User: A lysine sits near an exposed strand edge on my target, the acetolactate synthase small subunit from Chryseobacterium. How does my minibinder meet this site?

Target: MTGKKEFTVTVYMQNRTGVLNRVSIIFSRRRVNIESLNVTSSEMPGIKKVVFVLSEAEEAMRKIIRQIEKQIDVLQVYHHINSPVSAIVSNN

Starting binder: PVPVFFTDKAGEKWRLSMDKDDVTLAEAKILAKLLFESFLNSSGGKPDKDDVRALSRLLNRALKQFQ

Backbone model:
Amino acid sequence: MTGKKEFTVTVYMQNRTGVLNRVSIIFSRRRVNIESLNVTSSEMPGIKKVVFVLSEAEEAMRKIIRQIEKQIDVLQVYHHINSPVSAIVSNN
Amino acid sequence: PVPVFFTDKAGEKWRLSMDKDDVTLAEAKILAKLLFESFLNSSGGKPDKDDVRALSRLLNRALKQFQ
Repeated sequence: MTGKKEFTVTVYMQNRTGVLNRVSIIFSRRRVNIESLNVTSSEMPGIKKVVFVLSEAEEAMRKIIRQIEKQIDVLQVYHHINSPVSAIVSNN
Repeated sequence: PVPVFFTDKAGEKWRLSMDKDDVTLAEAKILAKLLFESFLNSSGGKPDKDDVRALSRLLNRALKQFQ
């Protein structure tokens, strides 16, 4: 609703059992509305790329990002707001 | 990639895509559970039973491809 925004969160993690489970627990505990999950290889051997599209309040999203970044075997987390205004306005 | 695309009766879209080369069966189960939990949470604990059945069938079908 008004307080929630759509985010794309990209997580690069080592391809090890358990790291995805630990990240998933963060989402489950916070009851985040995940609308899309996409898992592909990255360009780096042994590293997978997981892309989440989710809806959440901006403050809550920052807390979630910090929690994911702290997980062992999580290498990098990127996020951005999927705003129709951002998609329409070219930041040239 | 193994795709799942589901539109519930409220018009909300739910998507899961997994490359078989990058995802084990154990990981696929975790991802499917995450999507399903999100669907249940978005329904406020009162999901449409036909939507529950349909999404469950799609997720289970996708998981069979990882056997």

Advisor: The binder's Glu27 forms a salt bridge with that lysine, Lys48. Its second strand pairs with target Glu35, Leu37 and Val39, while its first helix covers target Leu20, Ile34 and Leu37. All structures and binding effects here are computed, and none is measured.

User: What does R15Y/E27F/I30E do to the binder?

Advisor: Binder Arg15 lies against target Ser36, Glu27 meets target Leu20 and Lys48, and Ile30 touches target Asn21. Predicted binding is much weaker, with no reliable bound structure. Losing the salt bridge may contribute.

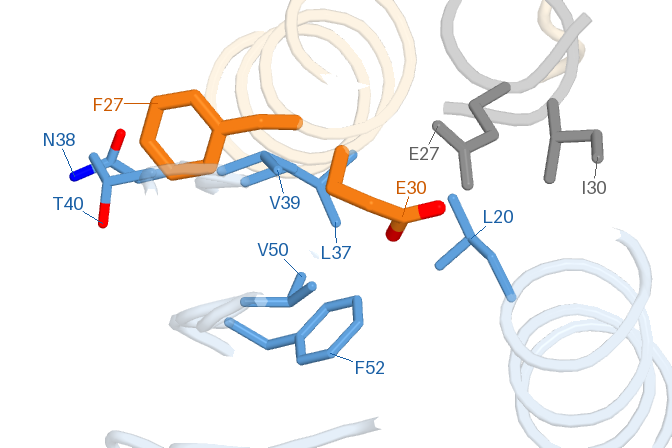
E27F/I30E overlaid on the earlier pose near target Leu20 and Val39, with old side chains gray, new ones orange and target residues blue. Here and below, any dashes link polar atoms that lie close in one sampled model; only those that persist from model to model count as bonds in the text.

User: And K13F/L16S/L34F?

Advisor: Binder Lys13 grazes target Glu35, Leu16 rests on target Leu37, and Leu34 covers target Ser24, Ile34 and Leu37. These mutations are predicted to weaken binding greatly, leaving the binder's placement uncertain. Serine probably removes useful nonpolar cover from target Leu37.

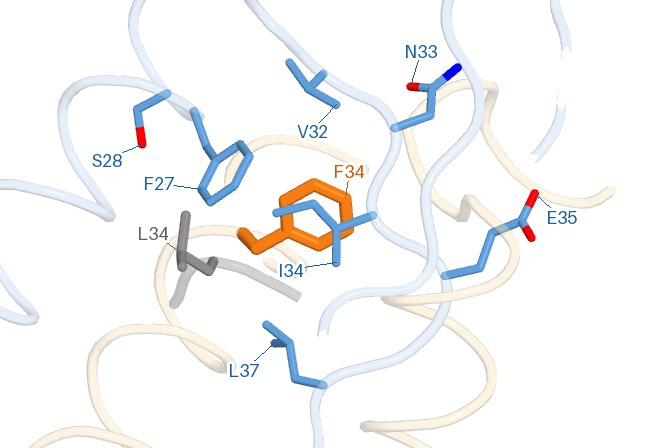
L34F overlaid on the earlier pose near target Phe27, Ile34 and Leu37.

User: What about E27K/L31A/L34Y?

Advisor: Binder Glu27 pairs with target Lys48, Leu31 contacts target Leu20 and Val39, and Leu34 covers the patch around target Ile34. Predicted binding is far weaker, and no dependable pose emerges. Lysine could repel target Lys48, and alanine could leave a cavity.

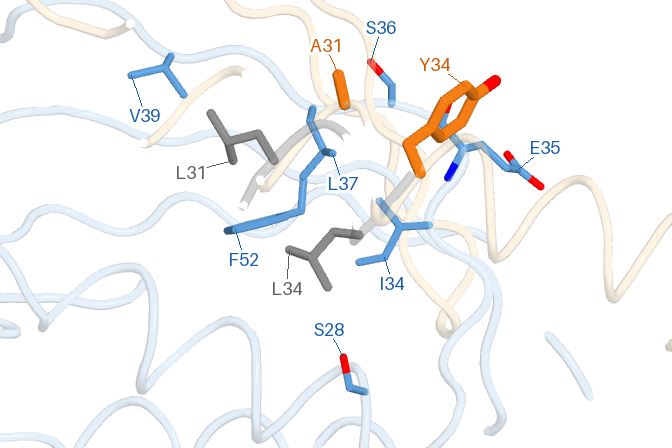
L31A/L34Y overlaid on the earlier pose near target Ile34, Leu37 and Val39.

User: How does R15S/S17N/D22V fare?

Advisor: Binder Arg15 and Ser17 lie against target Ser36 and Asn38. In the following loop, Asp22 meets target Thr40, Ser41 and Lys48. This round is predicted to strengthen binding greatly and becomes the running best.

Binder Ser15 and Asn17 keep the backbone pairing and add hydrogen bonds to target Ser36 and Asn38, respectively. Binder Val22 gives up a hydrogen bond to target Ser41 but adds packing against Lys48. Short polar groups seem to match their neighbours across the strand, and valine may suit lysine's hydrocarbon stem, though no mutation is isolated.

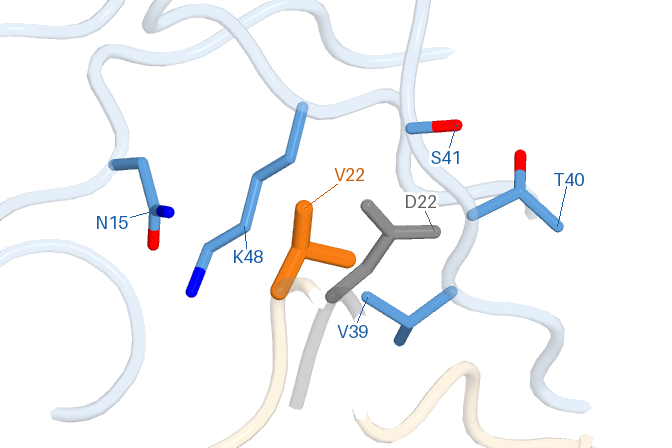
D22V beside target Thr40, Ser41 and Lys48.

User: From there, what does V22M/I30Y/L35A do?

Advisor: Binder Val22 sits against target Thr40, Ser41 and Lys48, Ile30 against target Asn21, and Leu35 against target Leu37. Predicted binding is much weaker. Binder Met22 also reaches target Asn15 and Tyr30 retains its partner, but Ala35 has no lasting contact. Uncovering target Leu37 is one plausible cost.

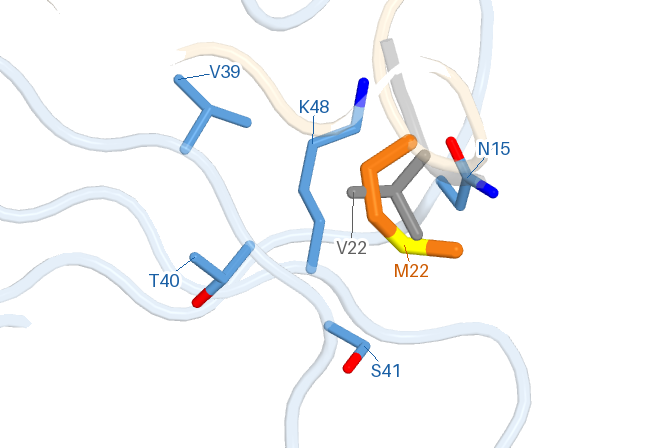
V22M beside target Asn15, Thr40 and Lys48.

User: And L34A/L35V/E37D?

Advisor: In the running best, helix residue Leu34 touches target Ser24, Phe27 and Ile34, Leu35 meets target Leu37, and Glu37 hydrogen-bonds to target Ser28. The set is predicted to weaken binding sharply. The binder shifts: its Val35 still reaches target Leu37, but Ala34 only brushes target Ile34 and Asp37 loses the hydrogen bond. The shorter side chains probably lack the necessary reach.

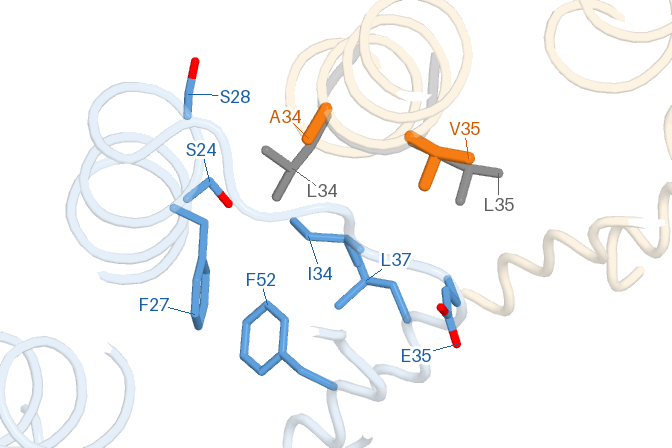
L34A/L35V near target Phe27, Ile34 and Leu37.

User: What happens with W14Q/L16W/E27W?

Advisor: Binder Trp14 leans on target Ile34 and Glu35, Leu16 on target Leu37, and Glu27 meets target Leu20 and Lys48. Predicted binding is far weaker, without a trustworthy pose. The new tryptophans may crowd the interface, and neither can supply a salt bridge.

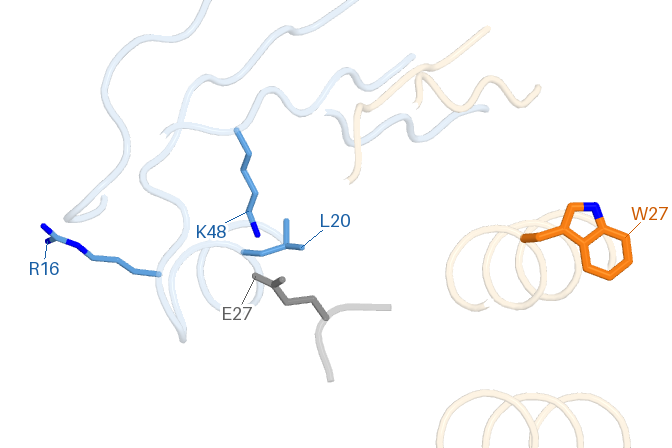
E27W overlaid on the earlier pose near target Arg16, Leu20 and Lys48.

User: How about D19L/V22A/S38R?

Advisor: Binder Asp19 pairs through its backbone with target Val39, Val22 sits by target Lys48, and Ser38 hydrogen-bonds to the backbone of target Ile34. Together they are predicted to weaken binding greatly, and the placement is unresolved. Arginine may be too large where the helix approaches the target backbone.

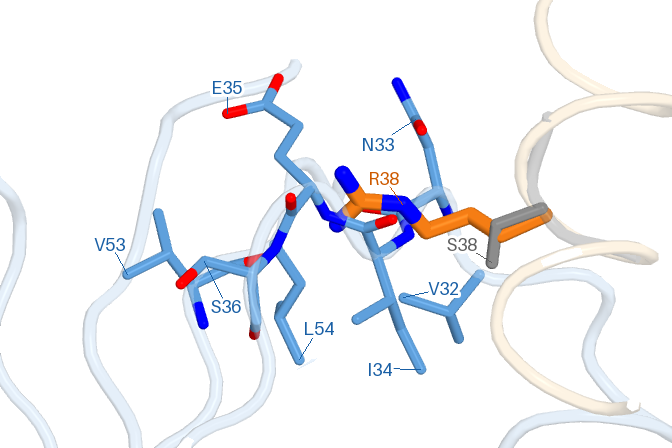
S38R overlaid on the earlier pose near target Asn33 and Ile34.

User: What does L34M/S38Q/N41D give?

Advisor: Along the binder's helix, Leu34 and Ser38 both touch target Ile34, while Asn41 skims target Arg31. Predicted binding is much weaker. Yet binder Met34 keeps leucine's contacts, Gln38 adds a hydrogen bond to target Asn33, and Asp41 forms a salt bridge with target Arg31. Binder Trp14 loses target Ile34, but the contacts do not readily explain so large a drop.

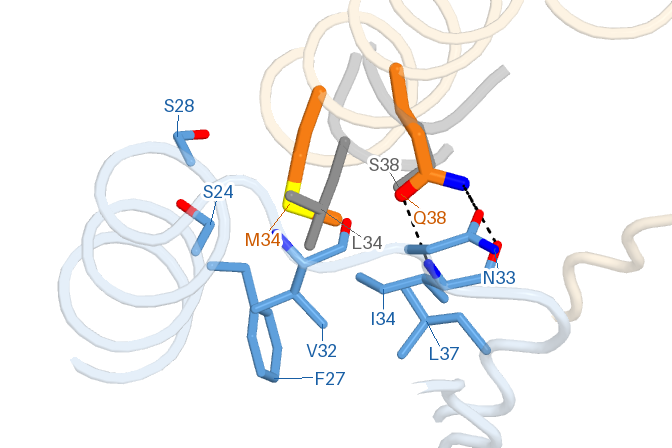
L34M/S38Q near target Phe27, Asn33 and Ile34.

User: And M18L/V22A/L34F?

Advisor: Binder Met18 grazes target Val39 from the strand, Val22 contacts target Thr40, Ser41 and Lys48, and Leu34 covers target Ser24, Phe27 and Ile34. This round is predicted to weaken binding substantially. Binder Leu18 settles against target Val39, Asp19 gains target Thr40, and Phe34 keeps leucine's partners, but Ala22 packs against target Thr40 alone. Reduced loop packing or phenylalanine's bulk could be responsible.

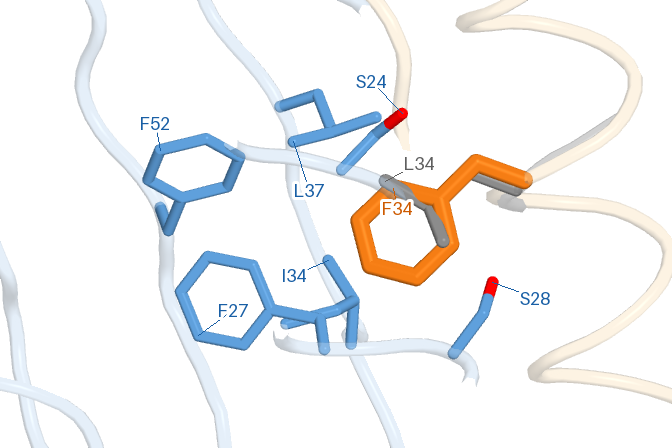
L34F beside target Ser24, Phe27 and Ile34.

User: What about T24N/L35M/N41I?

Advisor: Binder Thr24, in the loop, has no consistent partner, Leu35 rests on target Leu37, and Asn41 hardly reaches target Arg31. Predicted binding is stronger, making this the running best.

Binder Asn24 hydrogen-bonds to target Thr17 and Ile41 lies against target Arg31 and Val32, although Met35 only brushes target Leu37. Binder Trp14 trades contact with target Ile34 for a hydrogen bond to Asn33, and binder Glu12 is no longer near the like charge of target Glu35. New contacts at both ends of the helix plausibly outweigh the lost packing.

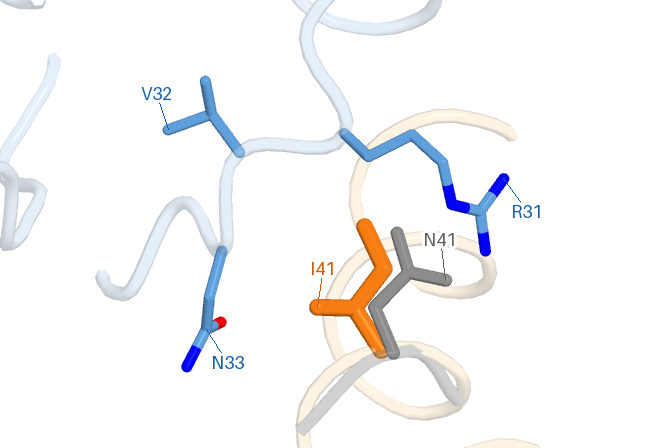
N41I beside target Arg31, Val32 and Asn33.

User: On that design, how does V22H/E27I/E37S do?

Advisor: Binder Val22 nestles among target Asn15, Thr40, Ser41 and Lys48, Glu27 meets target Thr17, Leu20 and Lys48, and Glu37 bonds to target Ser28. Predicted binding is far weaker, with no credible pose. Removing both glutamates probably sacrifices useful polar anchors.

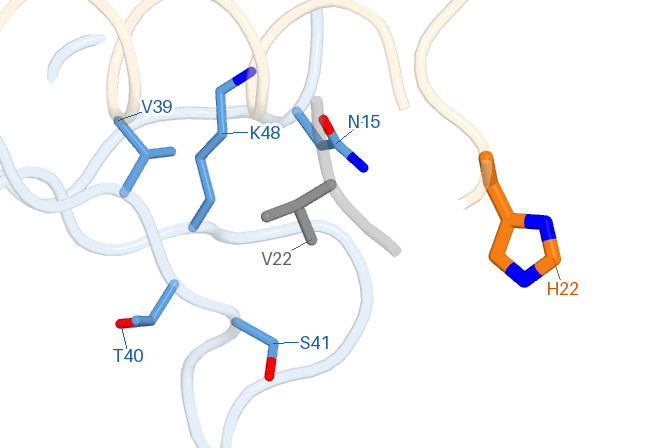
V22H overlaid on the earlier pose near target Asn15, Thr40 and Lys48.

User: And M35L/S42A/R61E?

Advisor: Binder Met35 and Ser42 lightly touch target Leu37 and Asn33, respectively, while Arg61, on the binder's second helix, makes no sustained contact. The combination is predicted to weaken binding greatly, leaving no reliable complex. The contacts do not explain this, especially since earlier designs carry Leu35.

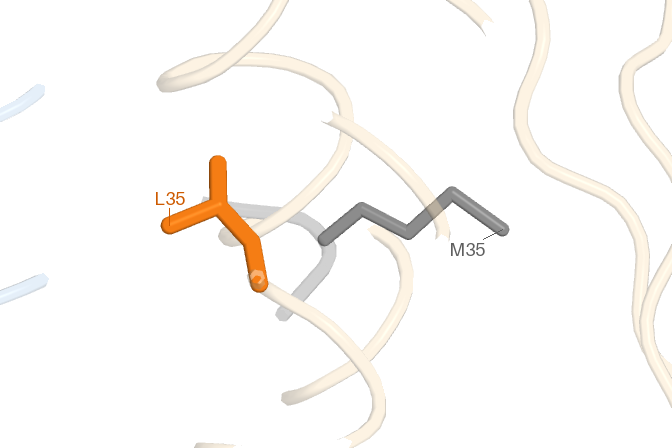
M35L overlaid on the earlier pose, with no target residue close enough to draw.

User: What comes of K13Y/M18W/S38P?

Advisor: Binder Lys13 and Met18 skim target Glu35 and Val39, while Ser38 touches target Asn33 and bonds to the backbone of target Ile34. Predicted binding is much weaker, and the pose is uncertain. Proline lacks serine's hydroxyl and may distort the helix.

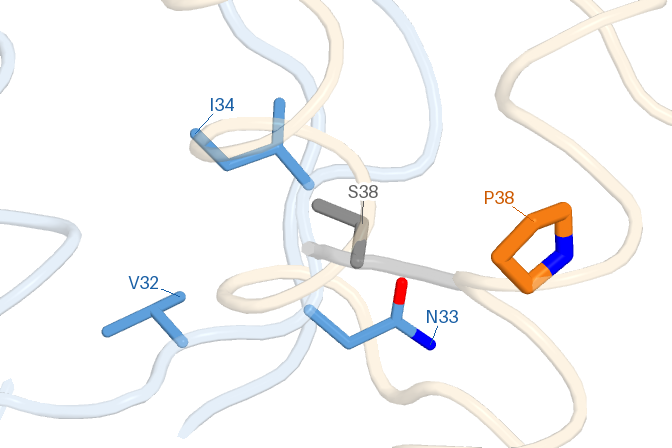
S38P overlaid on the earlier pose near target Val32, Asn33 and Ile34.

User: How about M18Y/D19G/V22I?

Advisor: Binder Met18 grazes target Val39, Asp19 bonds to the target backbone at Val39 and Ser41, and Val22 occupies the niche by target Lys48. These mutations are predicted to weaken binding. Binder Tyr18 gains packing against target Val39, but Gly19 loses the hydrogen bonds, Ile22 packs only against target Thr40, and Asn17 no longer packs against target Asn38. Glycine's flexibility may loosen the loop.

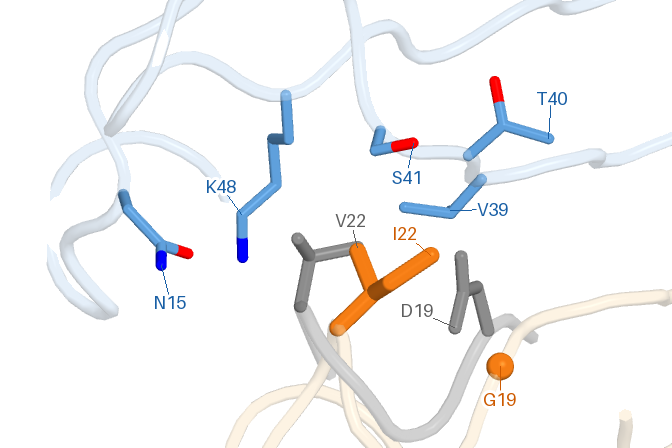
D19G/V22I near target Val39, Thr40 and Ser41.

User: And D19L/I30V/I41P?

Advisor: Binder Asp19 meets target Val39, Thr40 and Ser41, Ile30 touches target Asn21, and Ile41 covers target Arg31 and Val32. Predicted binding is far weaker, with no convincing placement. Proline may disrupt the helix, and leucine's side chain cannot hydrogen-bond as aspartate's can.

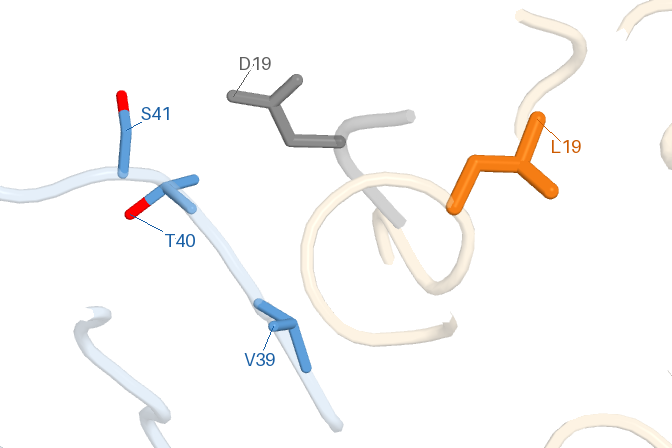
D19L overlaid on the earlier pose near target Val39, Thr40 and Ser41.

User: Which design is best overall, and what does this target want?

Advisor: The best carries R15S/S17N/D22V and T24N/L35M/N41I. Its interface is confidently modelled, and predicted binding is much stronger than at the start.

Final binder: PVPVFFTDKAGEKWSLNMDKDVVNLAEAKILAKLMFESFLISSGGKPDKDDVRALSRLLNRALKQFQ

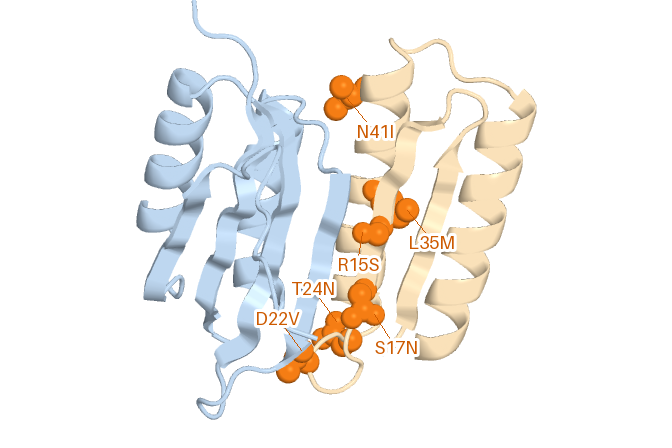
The final complex, with the target pale blue, the binder pale orange and side chains changed from the start as orange spheres.

The predictions favor a binder strand paired with target Glu35, Leu37 and Val39, with short polar side chains at binder positions 15 and 17 facing target Ser36 and Asn38. In the binder's loop, they favor hydrogen-bonding Asp19 and Asn24 around a compact, nonpolar Val22.

Binder Leu16, Leu31 and Leu34 cover the hydrophobic centre, with Trp14, Ile30 and Ile41 around it. Binder Glu27 and Glu37 reach target Lys48 and Ser28, and the binder's small Ser38 fits against the target backbone.

The predictions disfavor sets that shrink or enlarge those leucines, remove those glutamates, replace binder Val22 or Ser38, or put proline in the helix. Because every round combines mutations, these preferences for individual positions remain inferences.